The target is a VRR-NUC domain-containing protein, and the sequence here may cover just one of its domains. The site combines a helix bearing both greasy and charged side chains with neighboring strands, loops and the end of the chain. The binder is an antibody Fv, with its heavy and light chains each numbered sequentially.

Target: MTPEAKVKRKITAKLKEMGAYYFYPMTGGYGRSGVPDIIGCYKSRFFGIEVKAGKNKPTALQMKNLREIEEQGGLALVVNEDNVSHIEEFLR

Starting design: VH: EVQLQQSGPELVKPGASVKISCKASGYPFEGFDMNWVKQSHGKNLEWIGLIKIEDDETRYNQKFKGKATLTVDKSSRTAYMELLSLTSEDSAVYYCARYSRLMRGLDVWGAGTTVTVSS VL: DIQMTQTTSSLSASLGDRVTISCRASQDLKLGLHWYQQKPDGTVNLLIFYIMWLDSGVPSRFSGSGSGTDYSLTISNLEQEDIATYFCQQSYYVPMTFGGGTKLEIK

Predicted structure:
């Protein structure tokens, strides 16, 4: 299991505990490029979460998608090992 | 276009109070916390505090408790900061700035409001 | 409070030069380090977030680096429009705190 997959599992365990609706977008090559790894809804807010391990950072395209979500009133996050425990606070 | 429009310069007497405004446009106002920053002598930047637009919850830097009061009028998309019991040490430029949860930082700033406290 | 130190308060360089501005934090900032540019007219812009990411519209001659407690902003090929004061800022701990600023002038 990759380090990023371990982080993703921790994130979804937390989202499940919170009762958030979430899914992993799959585009098959026809959808939007660089979408967040996890998309969902929590307490009437759309959210997107980009998952990283360690000091890895989002690509420019991934950041563009996250910024567009935020500018439309959604919640956008980059989550790694250092902040996964704070997900509920970020989504509140 | 995201913009924060701040009120104009203020010249005030020691012991008085002043209320400065920051009008937001071009984004979902309730989705971002509004922050205030003091700049003294054209150099030192200090975070004063924030107000959460969605529920009016405030948080203050301990140094500014009792000095600054943050409020918001959601219908006019305007945040306010009131400074109390002014002294010459309060003479500064005051900025409003919105906080981006994505960037964990202040991504859009107002142009600043100069407050001058004259003896 | 987290102390942010920019030991160089002013700096002069020539057009086309490569300039590096340093910032030291009293604790590890866990990616919560940002750089702001303040133009002579007082306008403040976010330049770099998460240590190294350029904000939209920022020229590629700007770059950021660092980790732990030591951070830097580099401007390559200095241009006239880069005359400004540059502030580092941490946003991981409350209260948010800023470095003292480094004023950049072009000879």
């Amino acid at each position: 299991m990759t380090p990023e997959a371990k982080v993703k599992r921790k994130i979804t365990a937390k989202l499940k505990e919170m009762g958030a609706y979430y899914f992993y977008p799959m585009t098959g090559g026809y959808g939007r490029s660089g979408v967040p790894d996890i998309i969902g809804c929590y307490k009437s807010r759309f959210f997107g979460i980009e998952v990283k391990a360690g000091k890895n950072k989002p690509t420019a395209l991934q950041m563009k998608n996250l910024r567009e979500i935020e500018e439309q009133g959604g919640l956008a996050l980059v989550v790694n090992e250092d902040n996964v425990s704070h997900i509920e606070e970020f989504l509140r | 276009e995201v913009q924060l429009q701040q009120s104009g310069p203020e010249l005030v007497k020691p012991g008085a109070s002043v209320k400065i405004s920051c009008k937001a446009s071009g984004y979902p106002f309730e989705g971002f916390d509004m922050n205030w920053v003091k700049q003294s002598h054209g150099k030192n930047l200090e975070w004063i505090g924030l107000i959460k637009i969605e529920d009016d919850e405030t948080r203050y830097n301990q140094k500014f408790k009792g000095k600054a009061t943050l409020t918001v009028d959601k219908s006019s998309r305007t945040a306010y900061m009131e400074l109390l019991s002014l002294t010459s040490e309060d003479s500064a430029v005051y900025y409003c700035a919105r906080y981006s949860r994505l960037m964990r930082g202040l991504d859009v700033w107002g142009a600043g409001t100069t407050v001058t406290v004259s003896s | 409070d987290i102390q942010m130190t920019q030991t160089t308060s002013s700096l002069s360089a020539s057009l086309g030069d490569r300039v590096t501005i340093s910032c030291r934090a009293s604790q590890d900032l866990k990616l919560g380090l940002h750089w702001y540019q303040q133009k002579p007219d007082g306008t403040v812009n976010l330049l770099i977030f998460y240590i190294m990411w350029l904000d939209s519209g920022v020229p590629s001659r700007f770059s950021g680096s660092g980790s732990g407690t030591d951070y830097s902003l580099t401007i390559s090929n200095l241009e006239q429009e880069d005359i400004a004061t540059y502030f580092c800022q941490q946003s991981y701990y409350v209260p948010m705190t800023f470095g003292g600023g480094t004023k950049l002038e072009i000879k």

At the outset, the heavy chain's CDR-H3 loop lies against the target helix around Leu66 and Glu70, while the light chain's CDR-L2 reaches target Lys57 and Pro58. All structures and effects come from a computed assessment of the interface, not from measurement. Each round builds on, and is compared with, the best design so far, called the current lead.

## Round 1: Heavy Phe32His

Q: Heavy Phe32, in CDR-H1, rests against target Glu70. What happens with Phe32His?

A: The design ranks worse. Its pose is too uncertain to read contacts from, though histidine's smaller, more polar ring may cover the glutamate less well.

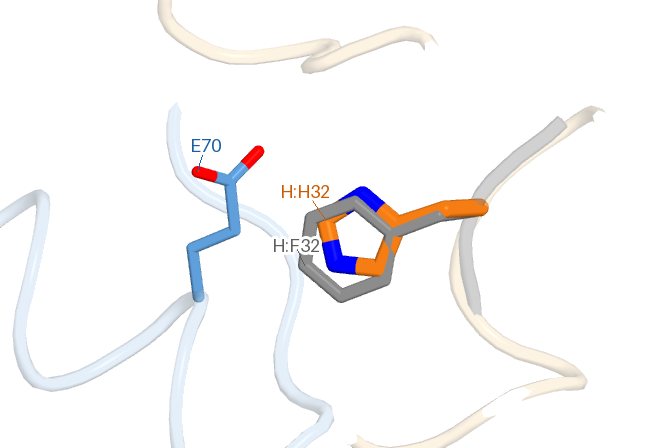
Heavy Phe32His beside target Glu70, with the old side chain gray, the new one orange and target residues blue. Dashes in these pictures mark polar contacts in a single prediction; the text follows the consensus of the predictions, so the two can differ.

## Round 2: Heavy Lys52Tyr

Q: Heavy Lys52, in CDR-H2, has no consistent contact with the target. What does Lys52Tyr do?

A: Predicted binding is far tighter, and this becomes the current lead. The tyrosine lies against target Arg92, and heavy Asp55 gains a salt bridge to that arginine. Light Tyr92 adds a hydrogen bond to the backbone of target Asp82, while light Asp55 loses its bridge to target Arg67. A neutral ring probably suits an arginine neighbor better than another positive charge does.

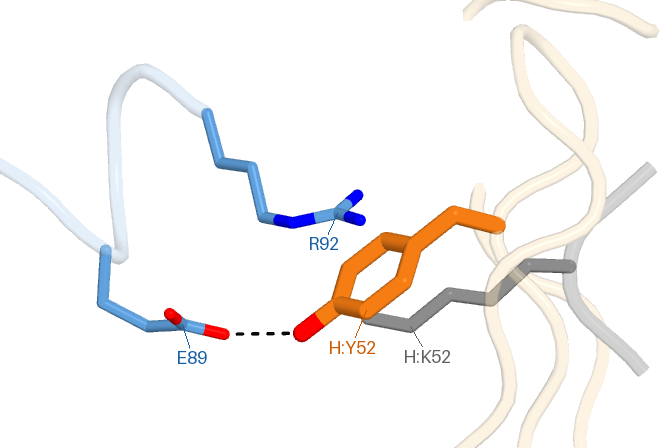
Heavy Lys52Tyr with target Glu89 and Arg92.

## Round 3: Light Phe49Asp

Q: Light Phe49, a framework residue, packs against target Met63. How does Phe49Asp fare?

A: It ranks worse. Aspartate makes no lasting contact, and heavy Arg98 loses its salt bridge to target Glu71. A short, charged side chain is likely a poor partner for greasy methionine.

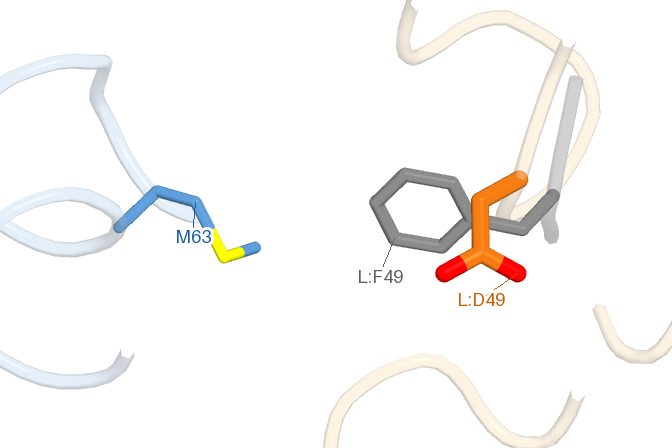
Light Phe49Asp near target Met63.

## Round 4: Heavy Leu102Lys

Q: Heavy Leu102, in CDR-H3, nestles among target Met63, Leu66, Arg67 and Ala76. What follows from Leu102Lys?

A: The variant is predicted to bind far more weakly, and it has no reliable pose. Lysine presumably forces a charge into a mostly hydrophobic pocket, with a positive arginine on its rim.

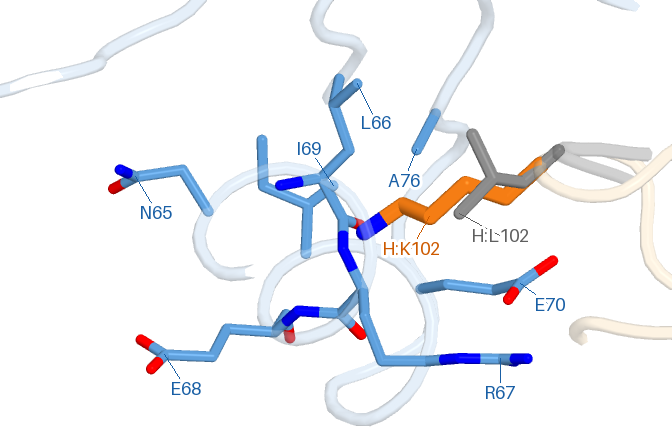
Heavy Leu102Lys laid onto the earlier pose, with target residues including Leu66, Arg67, Glu70 and Ala76.

## Round 5: Light Phe49Trp

Q: What if light Phe49, the ring against target Met63, is enlarged by Phe49Trp?

A: The ranking hardly moves, so phenylalanine stays. Tryptophan keeps the methionine contact. Light Tyr50 and Trp53 pick up target Asn83 and Val78, respectively, while heavy Arg98 loses its bridge to target Glu71. Either aromatic ring seems to provide enough nonpolar surface.

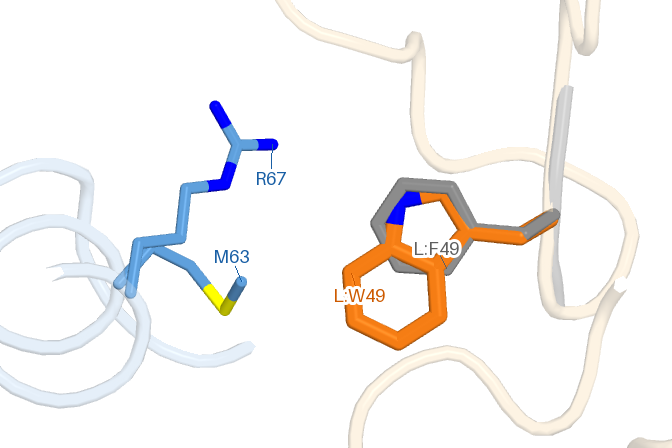
Light Phe49Trp with target Met63 and Arg67.

## Round 6: Heavy Phe32Asn

Q: Heavy Phe32 still leans on target Glu70. What is the effect of Phe32Asn?

A: Weaker binding is predicted. Asparagine has no stable contact, and despite new interactions elsewhere, heavy Arg98 and Asp107 lose salt bridges to target Glu71 and Arg67. As with histidine, a smaller polar group may fail to support this edge of the interface.

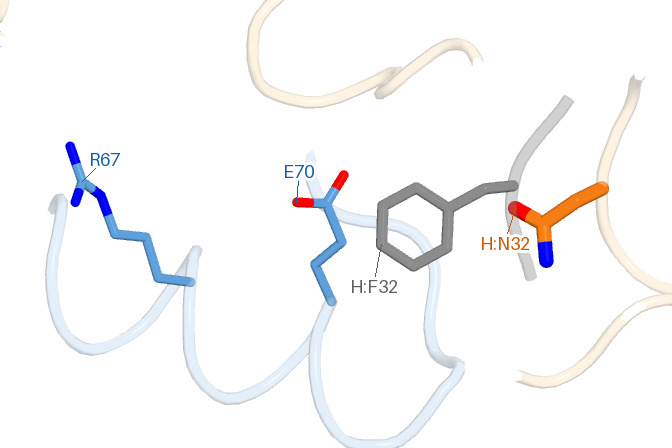
Heavy Phe32Asn with target Arg67 and Glu70.

## Round 7: Heavy Arg101Thr

Q: Heavy Arg101, in CDR-H3, lies along target Leu75 and hydrogen-bonds to the backbone of target Phe90 and Arg92. What comes of Arg101Thr?

A: The design ranks far worse, and the pose shifts. Threonine touches target Leu77 and makes a backbone hydrogen bond to target Glu70, but the arginine's contacts vanish and heavy Leu102 comes off target Ala76. Threonine is probably too short to tie down the target's tail.

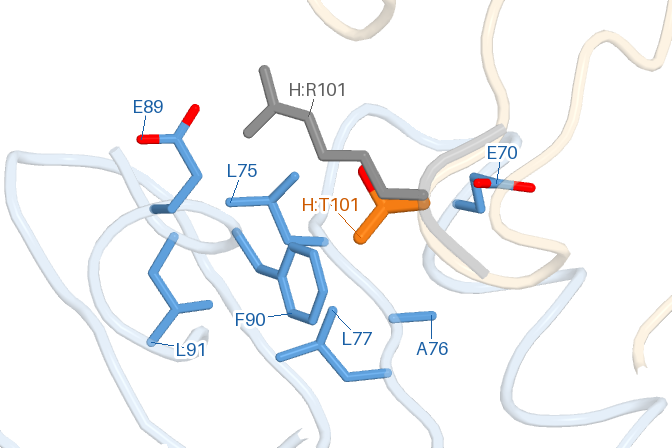
Heavy Arg101Thr with target residues including Glu70, Leu75, Leu77 and Phe90.

## Round 8: Heavy Phe32Arg/Leu102Ser

Q: Heavy Phe32 covers target Glu70, and heavy Leu102 fills the pocket by target Leu66. How does Phe32Arg/Leu102Ser compare?

A: The pair ranks far worse and yields no trustworthy pose. Serine would leave the pocket underfilled and arginine removes a ring, but the two effects cannot be separated.

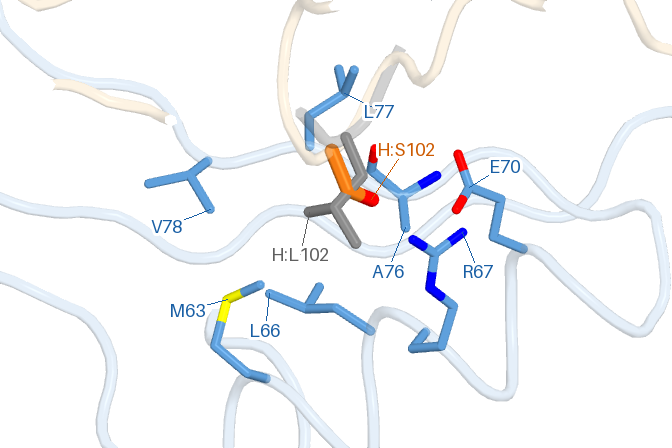
Heavy Leu102Ser laid onto the earlier pose, with target residues including Met63, Leu66, Arg67 and Ala76.

## Round 9: Heavy Tyr52Phe

Q: Heavy Tyr52 sits against target Arg92. What happens when Tyr52Phe removes its hydroxyl?

A: Predicted binding is about the same, and tyrosine is kept. Phenylalanine meets the same arginine, which suggests that the hydroxyl contributes little to the gain over lysine.

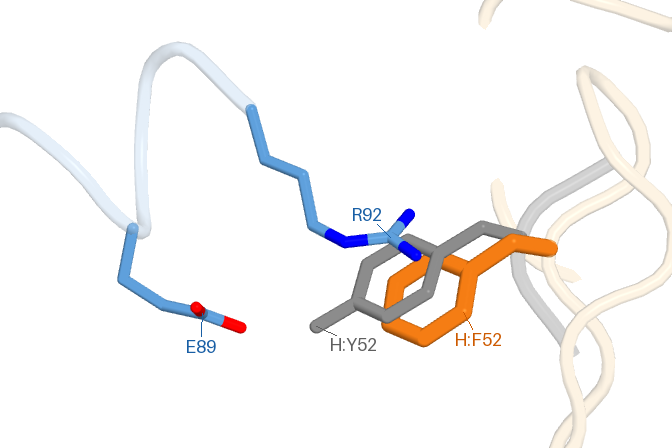
Heavy Tyr52Phe with target Glu89 and Arg92.

## Round 10: Light Met52Asp

Q: Light Met52, in CDR-L2, only grazes target Lys55. What does Met52Asp change?

A: The swap ranks better and joins the current lead. Aspartate forms a salt bridge with target Lys57, and elsewhere heavy Arg59 pairs with target Glu89. A negative charge likely makes better use of this lysine-rich loop than methionine does.

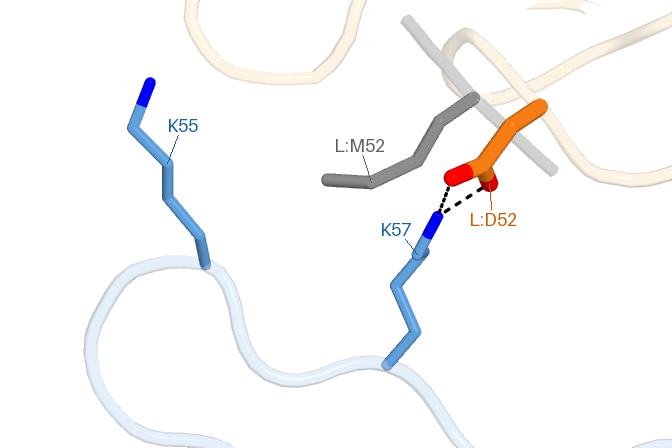
Light Met52Asp with target Lys55 and Lys57.

## Round 11: Heavy Phe32Tyr/Tyr99Phe

Q: Heavy Phe32 contacts target Glu70, while heavy Tyr99, in CDR-H3, has no regular target partner. How does Phe32Tyr/Tyr99Phe do?

A: It is predicted to bind more tightly, and both swaps carry forward. Heavy Tyr32 keeps a full-sized ring on the glutamate, and heavy Phe99 still lacks a partner. Heavy Tyr52 gains packing against target Glu89, while heavy Glu54 loses a bridge to target Arg45. These contacts don't clearly explain the gain, and neither swap can claim it alone.

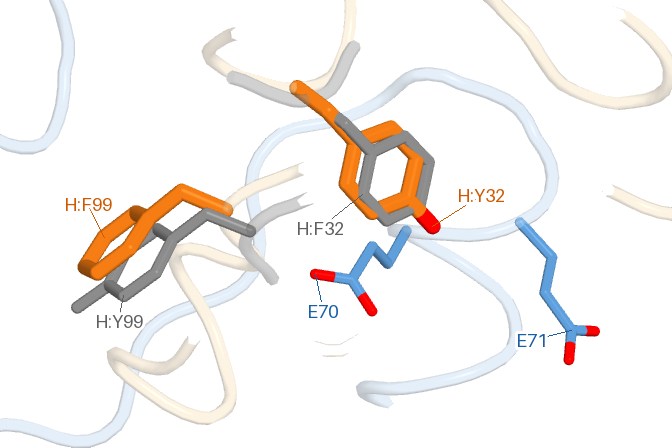
Heavy Phe32Tyr/Tyr99Phe with target Glu70 and Glu71.

## Round 12: Heavy Met103Arg

Q: Heavy Met103, in CDR-H3, just brushes target Arg67. What is the result of Met103Arg?

A: The two rank about equally, so methionine remains. The new arginine bridges to target Glu70 but also sits near target Arg67, and attraction and repulsion may cancel.

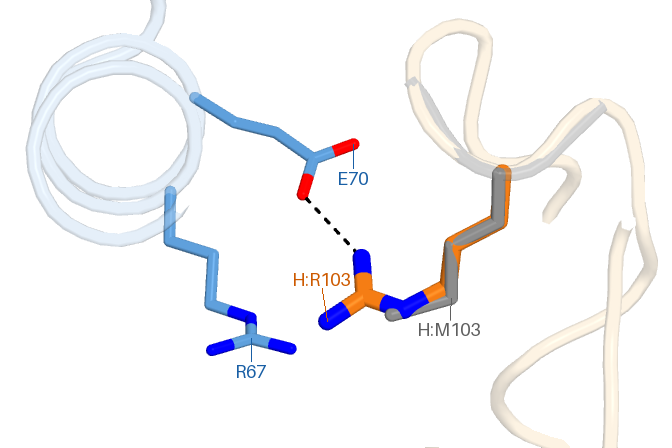
Heavy Met103Arg with target Arg67 and Glu70.

## Round 13: Heavy Arg101Lys

Q: Heavy Arg101 spans target Leu75 and the backbone of target Phe90 and Arg92. Where does Arg101Lys land?

A: It ranks worse, though the drop is smaller than with threonine. Lysine keeps those contacts, while heavy Tyr52 loses its packing on target Glu89. Length and charge seem to do part of the job, but arginine's broad, flat tip may hold the backbone oxygens better.

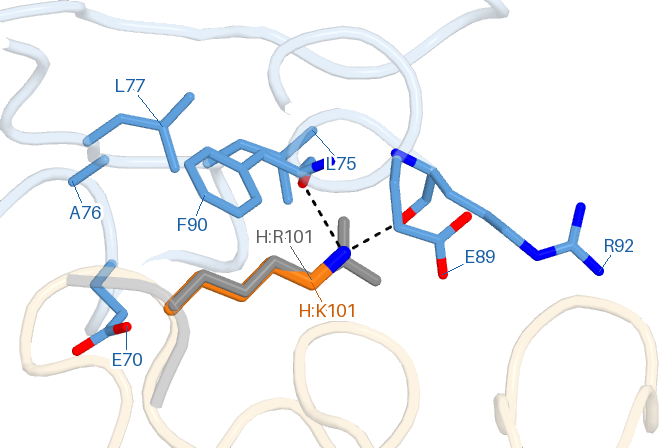
Heavy Arg101Lys with target residues including Leu75, Phe90 and Arg92.

## Round 14: Heavy Pro28Gln

Q: Heavy Pro28, in CDR-H1, touches target Glu71 and Gly73. What does Pro28Gln bring?

A: There is no real change in rank, and proline stays. Glutamine keeps target Gly73 and trades target Glu71 for Gln72, apparently an even exchange at the end of the helix.

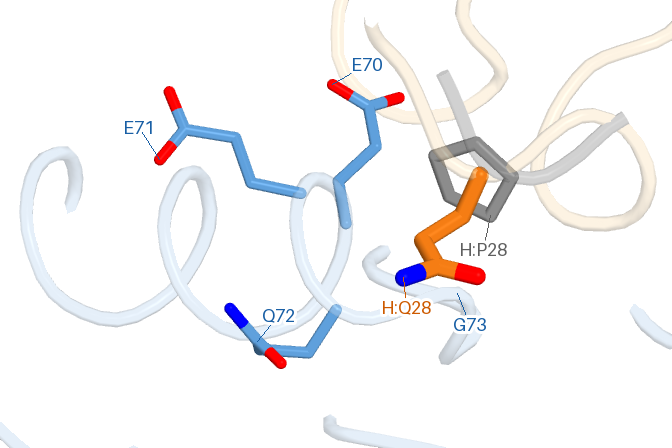
Heavy Pro28Gln with target Glu70, Glu71, Gln72 and Gly73.

## Round 15: Heavy Arg104Trp

Q: Heavy Arg104, in CDR-H3, rests on target Phe90. How does Arg104Trp perform?

A: Predicted binding is far weaker. Tryptophan reaches target Asn83 and His86 as well as Phe90, but heavy Tyr52, light Leu31 and light Tyr92 lose packing against target Glu89, Lys55 and Asp82, respectively. The rigid ring may unsettle the surrounding fit, and the lost positive charge could also matter.

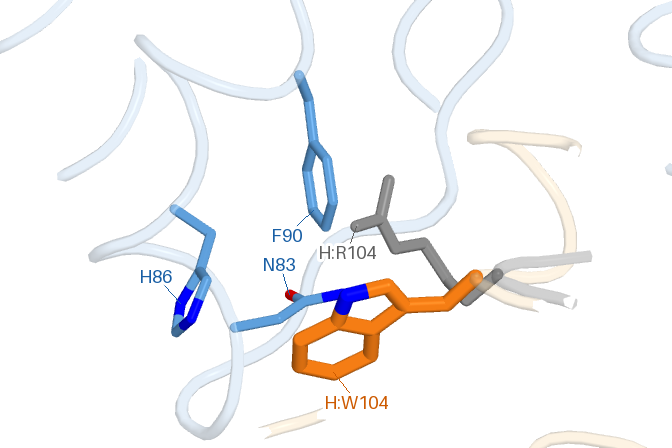
Heavy Arg104Trp with target Asn83, His86 and Phe90.

## Round 16: Heavy Glu54Val

Q: Heavy Glu54, in CDR-H2, makes only glancing contact with target Arg45. What about Glu54Val?

A: The design ranks much as before, and glutamate is retained. Valine also just skims the arginine, so this position probably contributes little to the current lead.

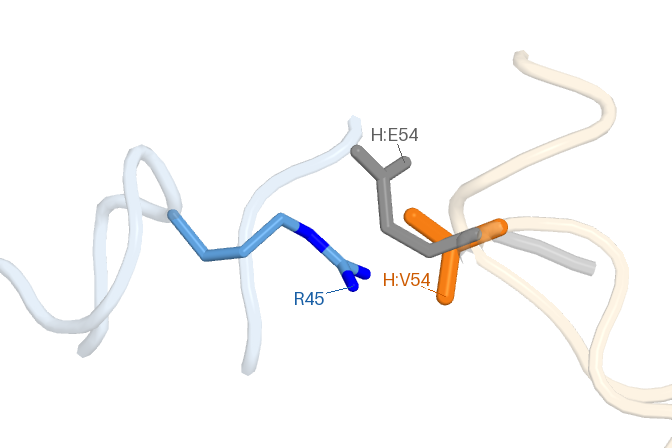
Heavy Glu54Val near target Arg45.

## Round 17: Heavy Glu30Thr/Glu54Asp

Q: Heavy Glu30, in CDR-H1, and heavy Glu54 are both at the fringe of target Arg45. What does Glu30Thr/Glu54Asp produce?

A: This pair is predicted to bind more weakly. Aspartate makes a salt bridge to the arginine, threonine remains marginal, and heavy Tyr52 loses its packing on target Glu89. The new bridge may not repay that loss, and neither swap can be singled out.

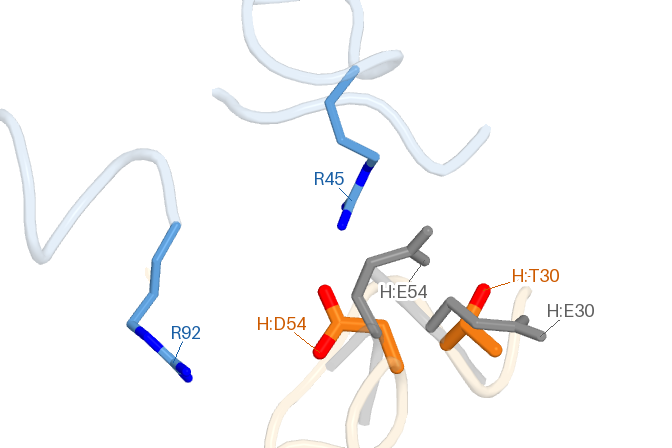
Heavy Glu30Thr/Glu54Asp with target Arg45 and Arg92.

## Round 18: Light Lys30Leu

Q: Light Lys30, in CDR-L1, lies against target Asp82. What happens with Lys30Leu?

A: It ranks far worse. Leucine still touches the aspartate, so lost packing is not the explanation. More likely, a greasy group now crowds a negative charge that lysine had balanced.

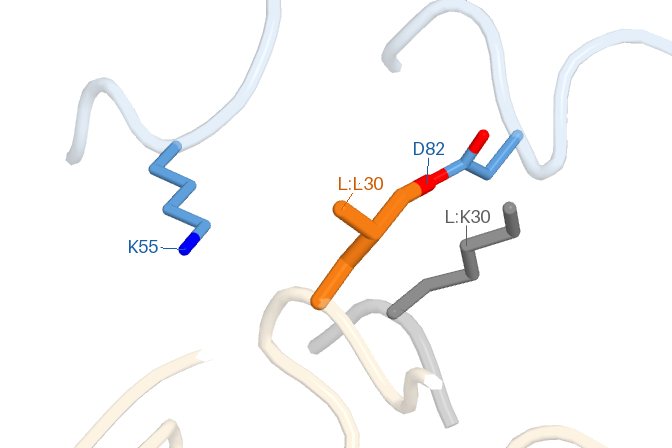
Light Lys30Leu with target Lys55 and Asp82.

## What this target wants

The best design is the one from round 11, carrying heavy Phe32Tyr/Lys52Tyr/Tyr99Phe and light Met52Asp. It ranks far better than the start and has a confidently predicted interface.

Final design: VH: EVQLQQSGPELVKPGASVKISCKASGYPFEGYDMNWVKQSHGKNLEWIGLIYIEDDETRYNQKFKGKATLTVDKSSRTAYMELLSLTSEDSAVYYCARFSRLMRGLDVWGAGTTVTVSS VL: DIQMTQTTSSLSASLGDRVTISCRASQDLKLGLHWYQQKPDGTVNLLIFYIDWLDSGVPSRFSGSGSGTDYSLTISNLEQEDIATYFCQQSYYVPMTFGGGTKLEIK

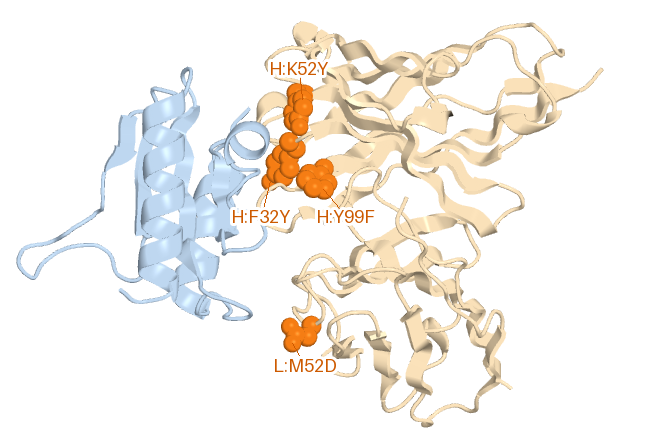
The final complex, with the target pale blue, the binder pale orange and side chains that differ from the start as orange spheres.

At the center, the predictions favor keeping CDR-H3's anchors: heavy Leu102 in the hydrophobic pocket, heavy Arg101 reaching the target's terminal backbone, and heavy Arg104 on target Phe90.

Around them, they favor aromatic rings: tyrosine or phenylalanine at heavy 52 against target Arg92 and at heavy 32 against target Glu70, and phenylalanine or tryptophan at light 49 against target Met63. The light chain also does best with matched charges, Asp52 facing target Lys57 and Lys30 facing target Asp82. Heavy 28, 54 and 103 each tolerate a single swap.

The predictions argue against putting a charge in the pocket, shortening heavy Arg101, replacing rings with small polar groups, placing a bulky ring at heavy 104, or making light 30 greasy. An added contact or salt bridge does not by itself mean tighter predicted binding, especially when neighboring contacts give way.